A nanobody against a Meiothermus PIN-family protein

The target is a putative PIN-family toxin from a Meiothermus toxin-antitoxin system, possibly just one domain of it: MRVVLDTNIYISTLIAPASRVARVYWAWRSGQFTLLTSRAQLAELRRVSRYAKFKDIIRPAQAGAMINTLKARAELVPHGKAKPLSQDTDDDLILLIATEGKANYLVSLDEEHVLSLKKVGKTRIIRPEQLMKLLE

The site combines hydrophobic helical side chains with neighboring loops that offer backbone hydrogen bonds. The starting nanobody is: QVQLVESGGGLVQAGGSLRLSCGASGTDFRAYAMGWYRQASGKQRELVASIRNDGSTNYADSVKGRFTISRDNAKNTVYLQMNSLKPEDTAVYYCKAFGLVGGGWYDYWGQGTQVTVSS

Backbone model:
């Protein structure tokens, strides 16, 4: 089972590591699925984790530790396709990782821009609780 | 919608102790990081302490060793134990919840509780 996570799922795990959303990340850490990411997504994760709204909660060392774990244990999908150097949204990046990495699932909480698509190619777009149910 | 209610504020002599409580209602408490902030008269609101739902904490330098934040996820409550209080700790203390809701990041604030430390 090959899965892409929306960047906000990683951020939510840093903010609330015992949350229901974070269970998806910990299921990966326990070896329950293959996690797909990319160098561009990890750079985005580092950048987003340093936003002012997270300053009082996420320390740079915590985000760095997660990124190092992802680099070491996740599958890094190469992509350098079609998108200009200035990407429009984070949503385009996770869709690209999913298609290039041949993901079975893309997990998101973004109702308006990501979940509303329902799928991209052969990749099904689902919520965190739906993935957790599939792993049971 | 999260509703936060602070309690435990009051007047205390320098060197004394107070314990603040913040009860949360209306949603999944475990989805949120929690924090205590304070605002002294004429100053900006500042972080005092924060706690994630796994119990890990951050403290402002000015309160380290004197204040302890804790949370009880079963009771949907966050606490601030304030020891060795100083007049400079006088402020309105606010509880904050911060988390991801429906794809967006939201914060919620309580109404605040006054702490006054007399010389």
């Amino acid at each position: 089972m090959r899965v892409v996570l929306d960047t906000n799922i990683y951020i939510s795990t840093l903010i609330a590591p015992a949350s229901r959303v974070a269970r998806v990340y910990w299921a990966w850490r326990s070896g329950q699925f293959t996690l797909l990411t990319s160098r561009a997504q990890l750079a985005e994760l580092r950048r987003v984790s340093r936003y002012a709204k997270f300053k009082d909660i996420i320390r740079p060392a915590q985000a760095g530790a997660m990124i190092n774990t992802l680099k070491a244990r996740a599958e890094l999908v190469p992509h350098g396709k079609a998108k200009p150097l200035s990407q429009d949204t984070d949503d385009d990046l996770i869709l690209l990782i999913a298609t290039e990495g041949k993901a079975n699932y893309l997990v998101s909480l973004d109702e308006e821009h990501v979940l509303s698509l329902k799928k991209v190619g052969k990749t099904r777009i689902i919520r965190p609780e739906q993935l957790m149910k599939l792993l049971e | 919608q999260v509703q936060l209610v602070e309690s435990g504020g009051g007047l205390v002599q320098a060197g004394g102790s107070l314990r603040l409580s913040c009860g949360a209602s209306g949603t999944d408490f475990r989805a949120y990081a929690m924090g205590w902030y304070r605002q002294a008269s004429g100053k900006q609101r500042e972080l005092v302490a924060s706690i994630r739902n796994d119990g890990s904490t951050n403290y402002a330098d000015s309160v380290k060793g004197r204040f302890t934040i804790s949370r009880d996820n079963a009771k949907n409550t966050v606490y601030l134990q304030m020891n060795s209080l100083k007049p400079e700790d006088t402020a309105v203390y606010y509880c904050k919840a911060f988390g991801l809701v429906g794809g967006g990041w939201y914060d919620y604030w309580g109404q605040g509780t006054q702490v006054t430390v007399s010389s």

Numbering is sequential along each chain, not an antibody scheme. The binder's CDR3 lies against target N8, I11, S12, I15, K53, F54 and L109. CDR2 meets the target loop around P17, and framework Y37 and L47 contact target D56. All structures and changes in binding here are computed predictions, not measurements. Each round starts from the best design so far, the template.

Round 1 makes the swap N53D in CDR2, where the asparagine rests on target A16 and A18 and hydrogen-bonds to the A18 backbone. The design ranks better and becomes the template. Aspartate keeps those contacts and adds a bond to the target S19 backbone, probably because a carboxylate suits a loop presenting amide groups.

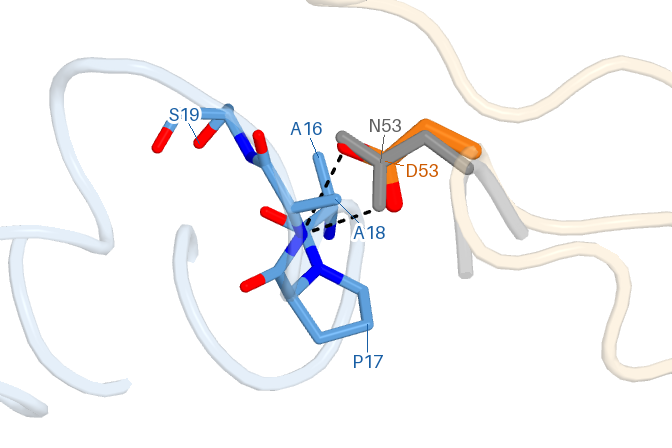
N53D beside target A16 to S19, with the old side chain gray, the new one orange and target residues blue. The close-ups each come from a single predicted structure, whose polar contacts are dashed; the description keeps to bonds found in a majority of the models.

Round 2 tries G103N in CDR3, at a glycine bonded backbone to backbone with target L109. Predicted binding is essentially unchanged, and glycine stays. Asparagine bonds to target N8 and D110 instead, apparently an even trade.

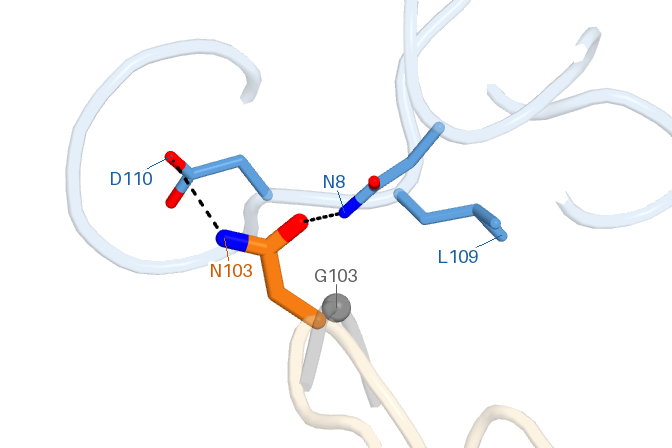
G103N with target N8, L109 and D110.

In round 3, F98N replaces a CDR3 ring lying against target I15, K53, F54 and I57. The calculation strongly disfavors it. Of those partners asparagine keeps only I57, and a small polar group probably covers this largely hydrophobic patch poorly.

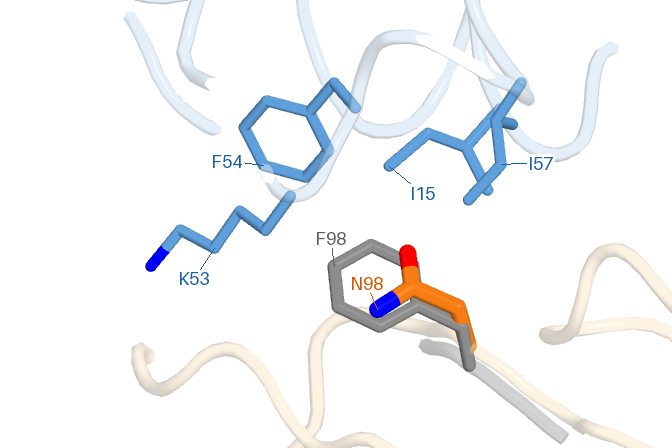
F98N with target I15, K53, F54 and I57.

Round 4 tests R30P in CDR1, where arginine only grazes target A16 and S19. It ranks worse. Proline makes no lasting contact, and the bond between binder G103 and target L109 disappears. The local contacts hardly explain the drop, though proline may alter the loop's shape.

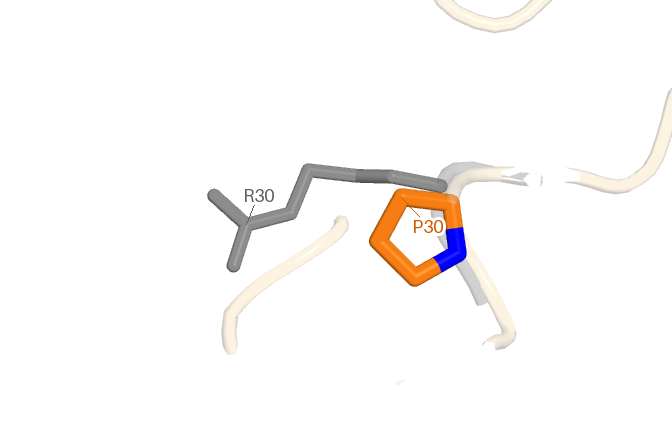
R30P, with no target residue near enough to draw.

Round 5 brings L100F to CDR3, where leucine leans on target N8 and L109. The design scores level with the template, which keeps leucine. The ring touches the same residues while binder G103 loses its bond to L109, so extra bulk seems to buy nothing.

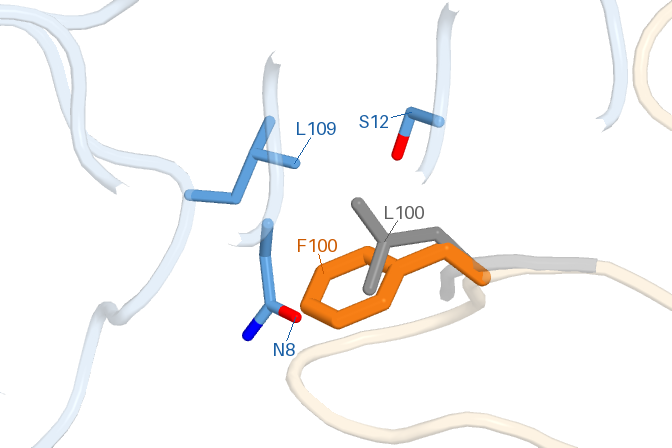
L100F with target N8, S12 and L109.

Round 6 pairs L100Q, at that same leucine, with W105N. The CDR3 tryptophan hydrogen-bonds to target N8 and spreads over I11, S12, I15, K53 and F54. Predicted affinity decreases sharply. Glutamine merely brushes the target, asparagine has no stable contact, and binder S50 and N58 lose their bonds to the target D56 backbone. Lost hydrophobic burial is the likely cause, though the swaps cannot be separated.

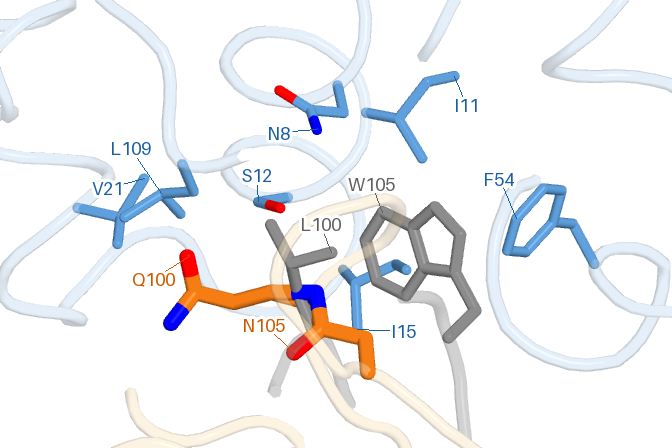
W105N and L100Q with target residues including N8, I15, F54 and L109.

Round 7 combines G103Y and W105Q, changing the glycine bonded to target L109 and the tryptophan lying across the target helices. This ranks far worse. Tyrosine rests on L109, but glutamine finds no steady partner, and binder R52 comes off target I15 and P17. Together with round 6, this suggests that position 105 needs a large hydrophobic group, although neither round isolates it.

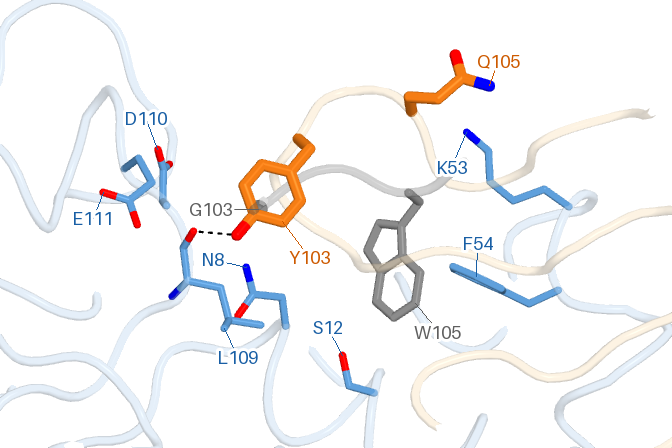
W105Q and G103Y with target residues including N8, K53, F54 and L109.

Round 8 tries L100Y at the leucine touching target N8 and L109. Predicted affinity hardly moves, and the template stands. Tyrosine behaves like phenylalanine, keeping the same partners while binder G103 loses its bond to L109. The hydroxyl appears to add nothing.

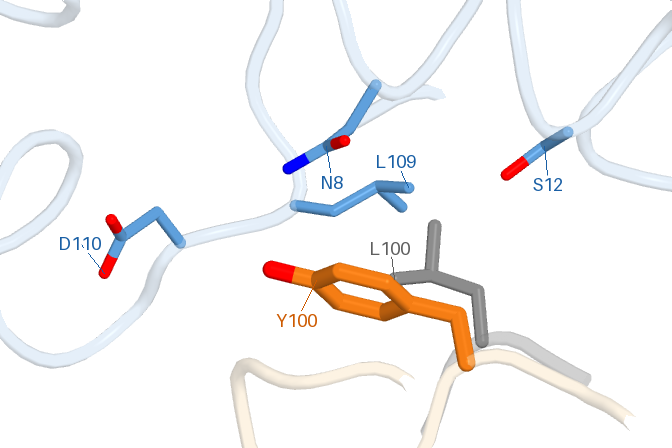
L100Y with target N8, S12, L109 and D110.

Round 9 makes D53N and D54E in CDR2, where the first aspartate bonds to the backbone of target A18 and S19 and the second sits on P17. Predicted binding is reduced. Glutamate still touches P17, but asparagine gives up the S19 bond. Undoing round 1 could account for this, leaving the effect of D54E uncertain.

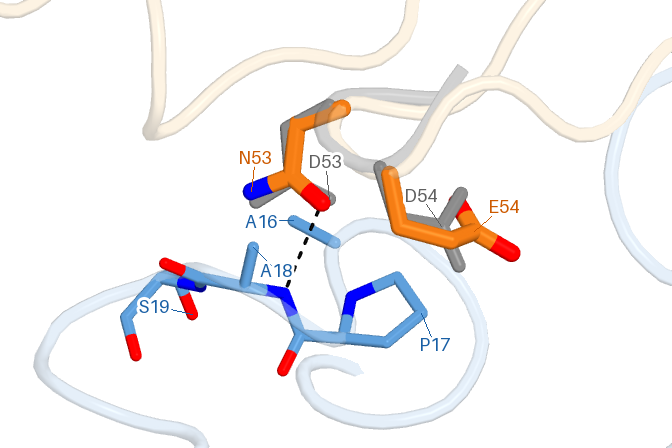
D53N and D54E with target A16 to S19.

Round 10 joins R52I to L100F. In the template, the CDR2 arginine lies along target I15, P17 and I57 and bonds to the L14 backbone, while the leucine meets target N8 and L109. The pair scores far below the template. Isoleucine keeps I15 and P17 but loses I57 and the hydrogen bond, and phenylalanine keeps leucine's partners. Since L100F alone is neutral, R52I is the probable cause, being short and unable to donate a side-chain bond.

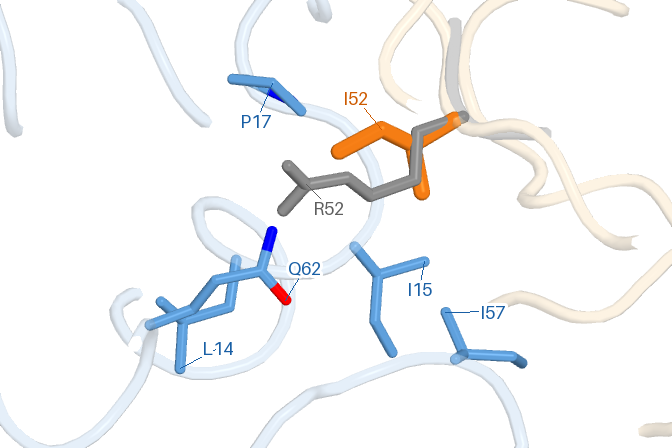
R52I with target L14, I15, P17, I57 and Q62.

In round 11, D54G and G103L replace the aspartate on target P17 and the glycine bonded to target L109. The design is heavily disfavored. It cannot be placed reliably on the target, so contacts offer no explanation. Adding one glycine and removing another might disturb both loops.

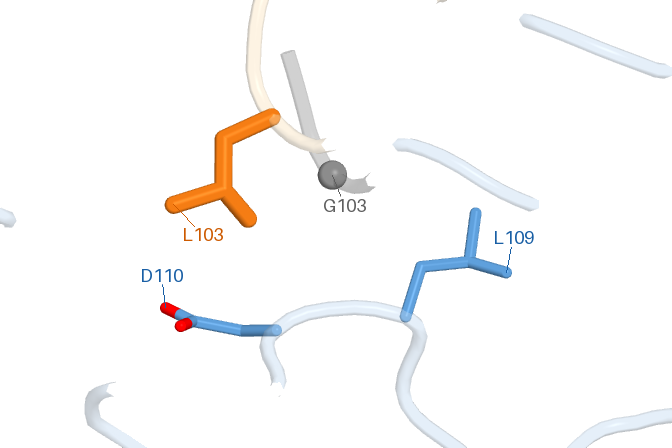
G103L with target L109 and D110.

Round 12 applies R52N and F98N to residues that both touch target I15 and I57, the arginine also bonding to L14. Predicted binding is greatly reduced. No dependable binding geometry emerges. F98N is already very costly alone, so the share due to R52N is unknown.

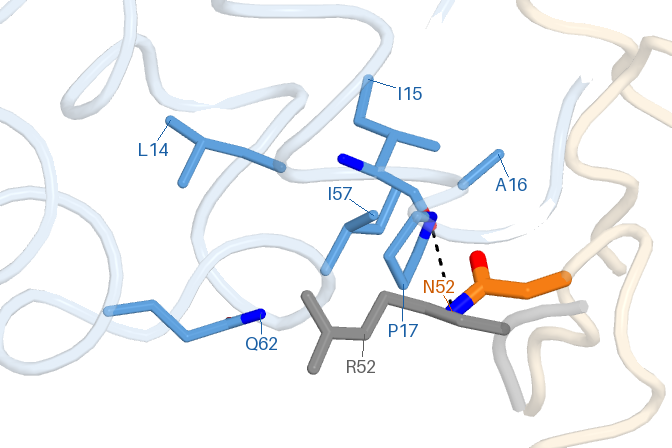
R52N with target L14 to P17, I57 and Q62.

Round 13 makes R52K and W105F, changing the arginine bonded to target L14 and the tryptophan that bonds to target N8 and covers the helices. Predicted affinity increases, and both swaps enter the template. Lysine retains arginine's contacts and adds bonds to target Q62 and the I57 backbone. Phenylalanine keeps most of the packing but drops target K53 and the bond to N8, which now bonds to the backbone of binder G103. Either swap could supply the gain, but the indole hydrogen bond looks dispensable.

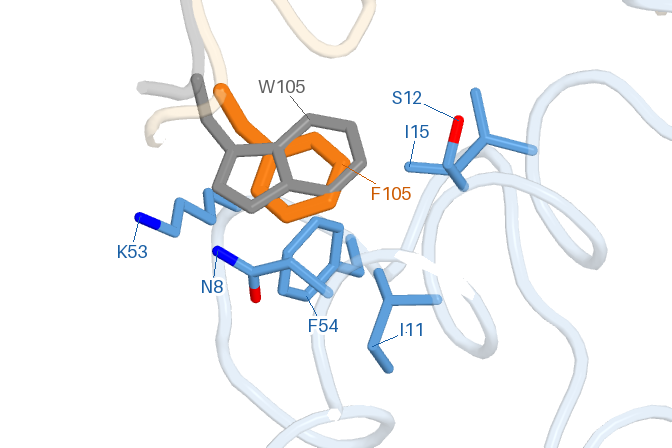
W105F with target N8, I11, S12, I15, K53 and F54.

Round 14 couples K52R with F98L. The lysine bonds to target L14, I57 and Q62, and the ring now contacts target I15, K53 and F54. The result scores above the template and replaces it. Arginine keeps only the L14 bond along with its packing, and leucine touches K53 and F54. Binder N58 regains its bond to the target D56 backbone, and the backbone of binder F105 bonds to target K53. A smaller hydrophobe may let its neighbors settle, but neither swap is tested alone.

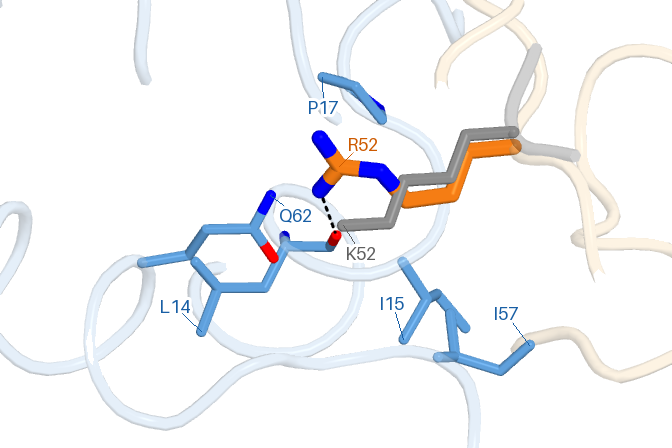
K52R with target L14, I15, P17, I57 and Q62.

Round 15 tests D53S at the aspartate bonded to the backbone of target A18 and S19. It ranks about the same, so aspartate remains. Serine loses the S19 bond, while binder D28 gains a salt bridge with target R20 and binder A33 reaches target I15, which may compensate.

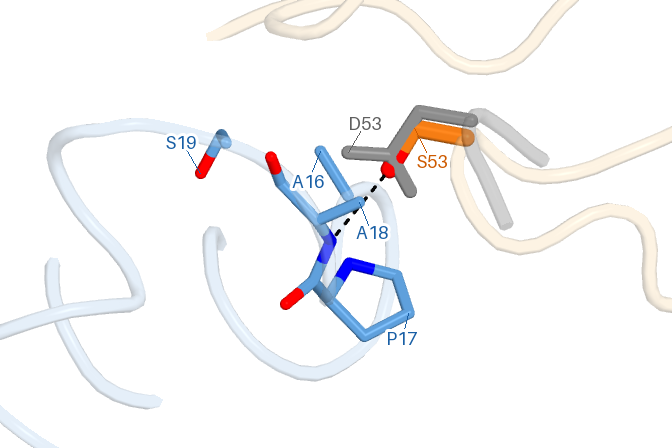
D53S with target A16 to S19.

The best design comes from round 14 and carries N53D, F98L and W105F, with arginine restored at 52. It ranks far better than the start, and its interface is predicted with confidence: QVQLVESGGGLVQAGGSLRLSCGASGTDFRAYAMGWYRQASGKQRELVASIRDDGSTNYADSVKGRFTISRDNAKNTVYLQMNSLKPEDTAVYYCKALGLVGGGFYDYWGQGTQVTVSS

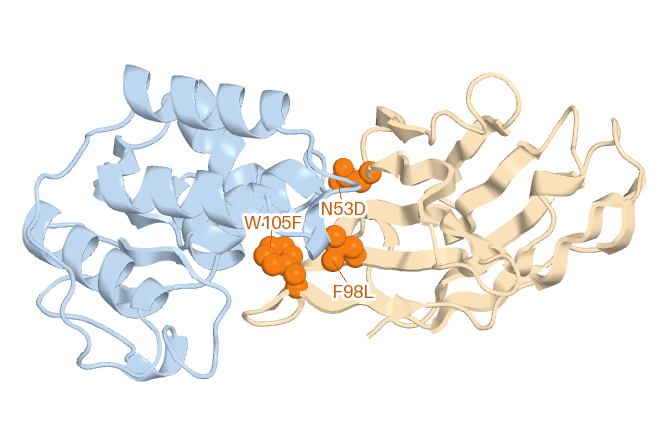
The final complex, with the target pale blue, the binder pale orange and side chains that differ from the start as orange spheres.

The predictions favor a binder that covers the target helices with hydrophobic CDR3 side chains: an aromatic at 105 and leucine or phenylalanine at 98, with F105 and L98 in the best combination. Leucine suffices at 100, and nothing tried improves on glycine at 103. In CDR2 they favor a long, positive hydrogen-bond donor at 52 to reach the target L14 backbone, and aspartate at 53 for target A18 and S19, with serine comparable in the final design. Binder Y37, L47, S50 and N58, never varied, hold target D56. The calculation argues against polar amides at 98 or 105, short side chains at 52, proline at 30, and D54G together with G103L.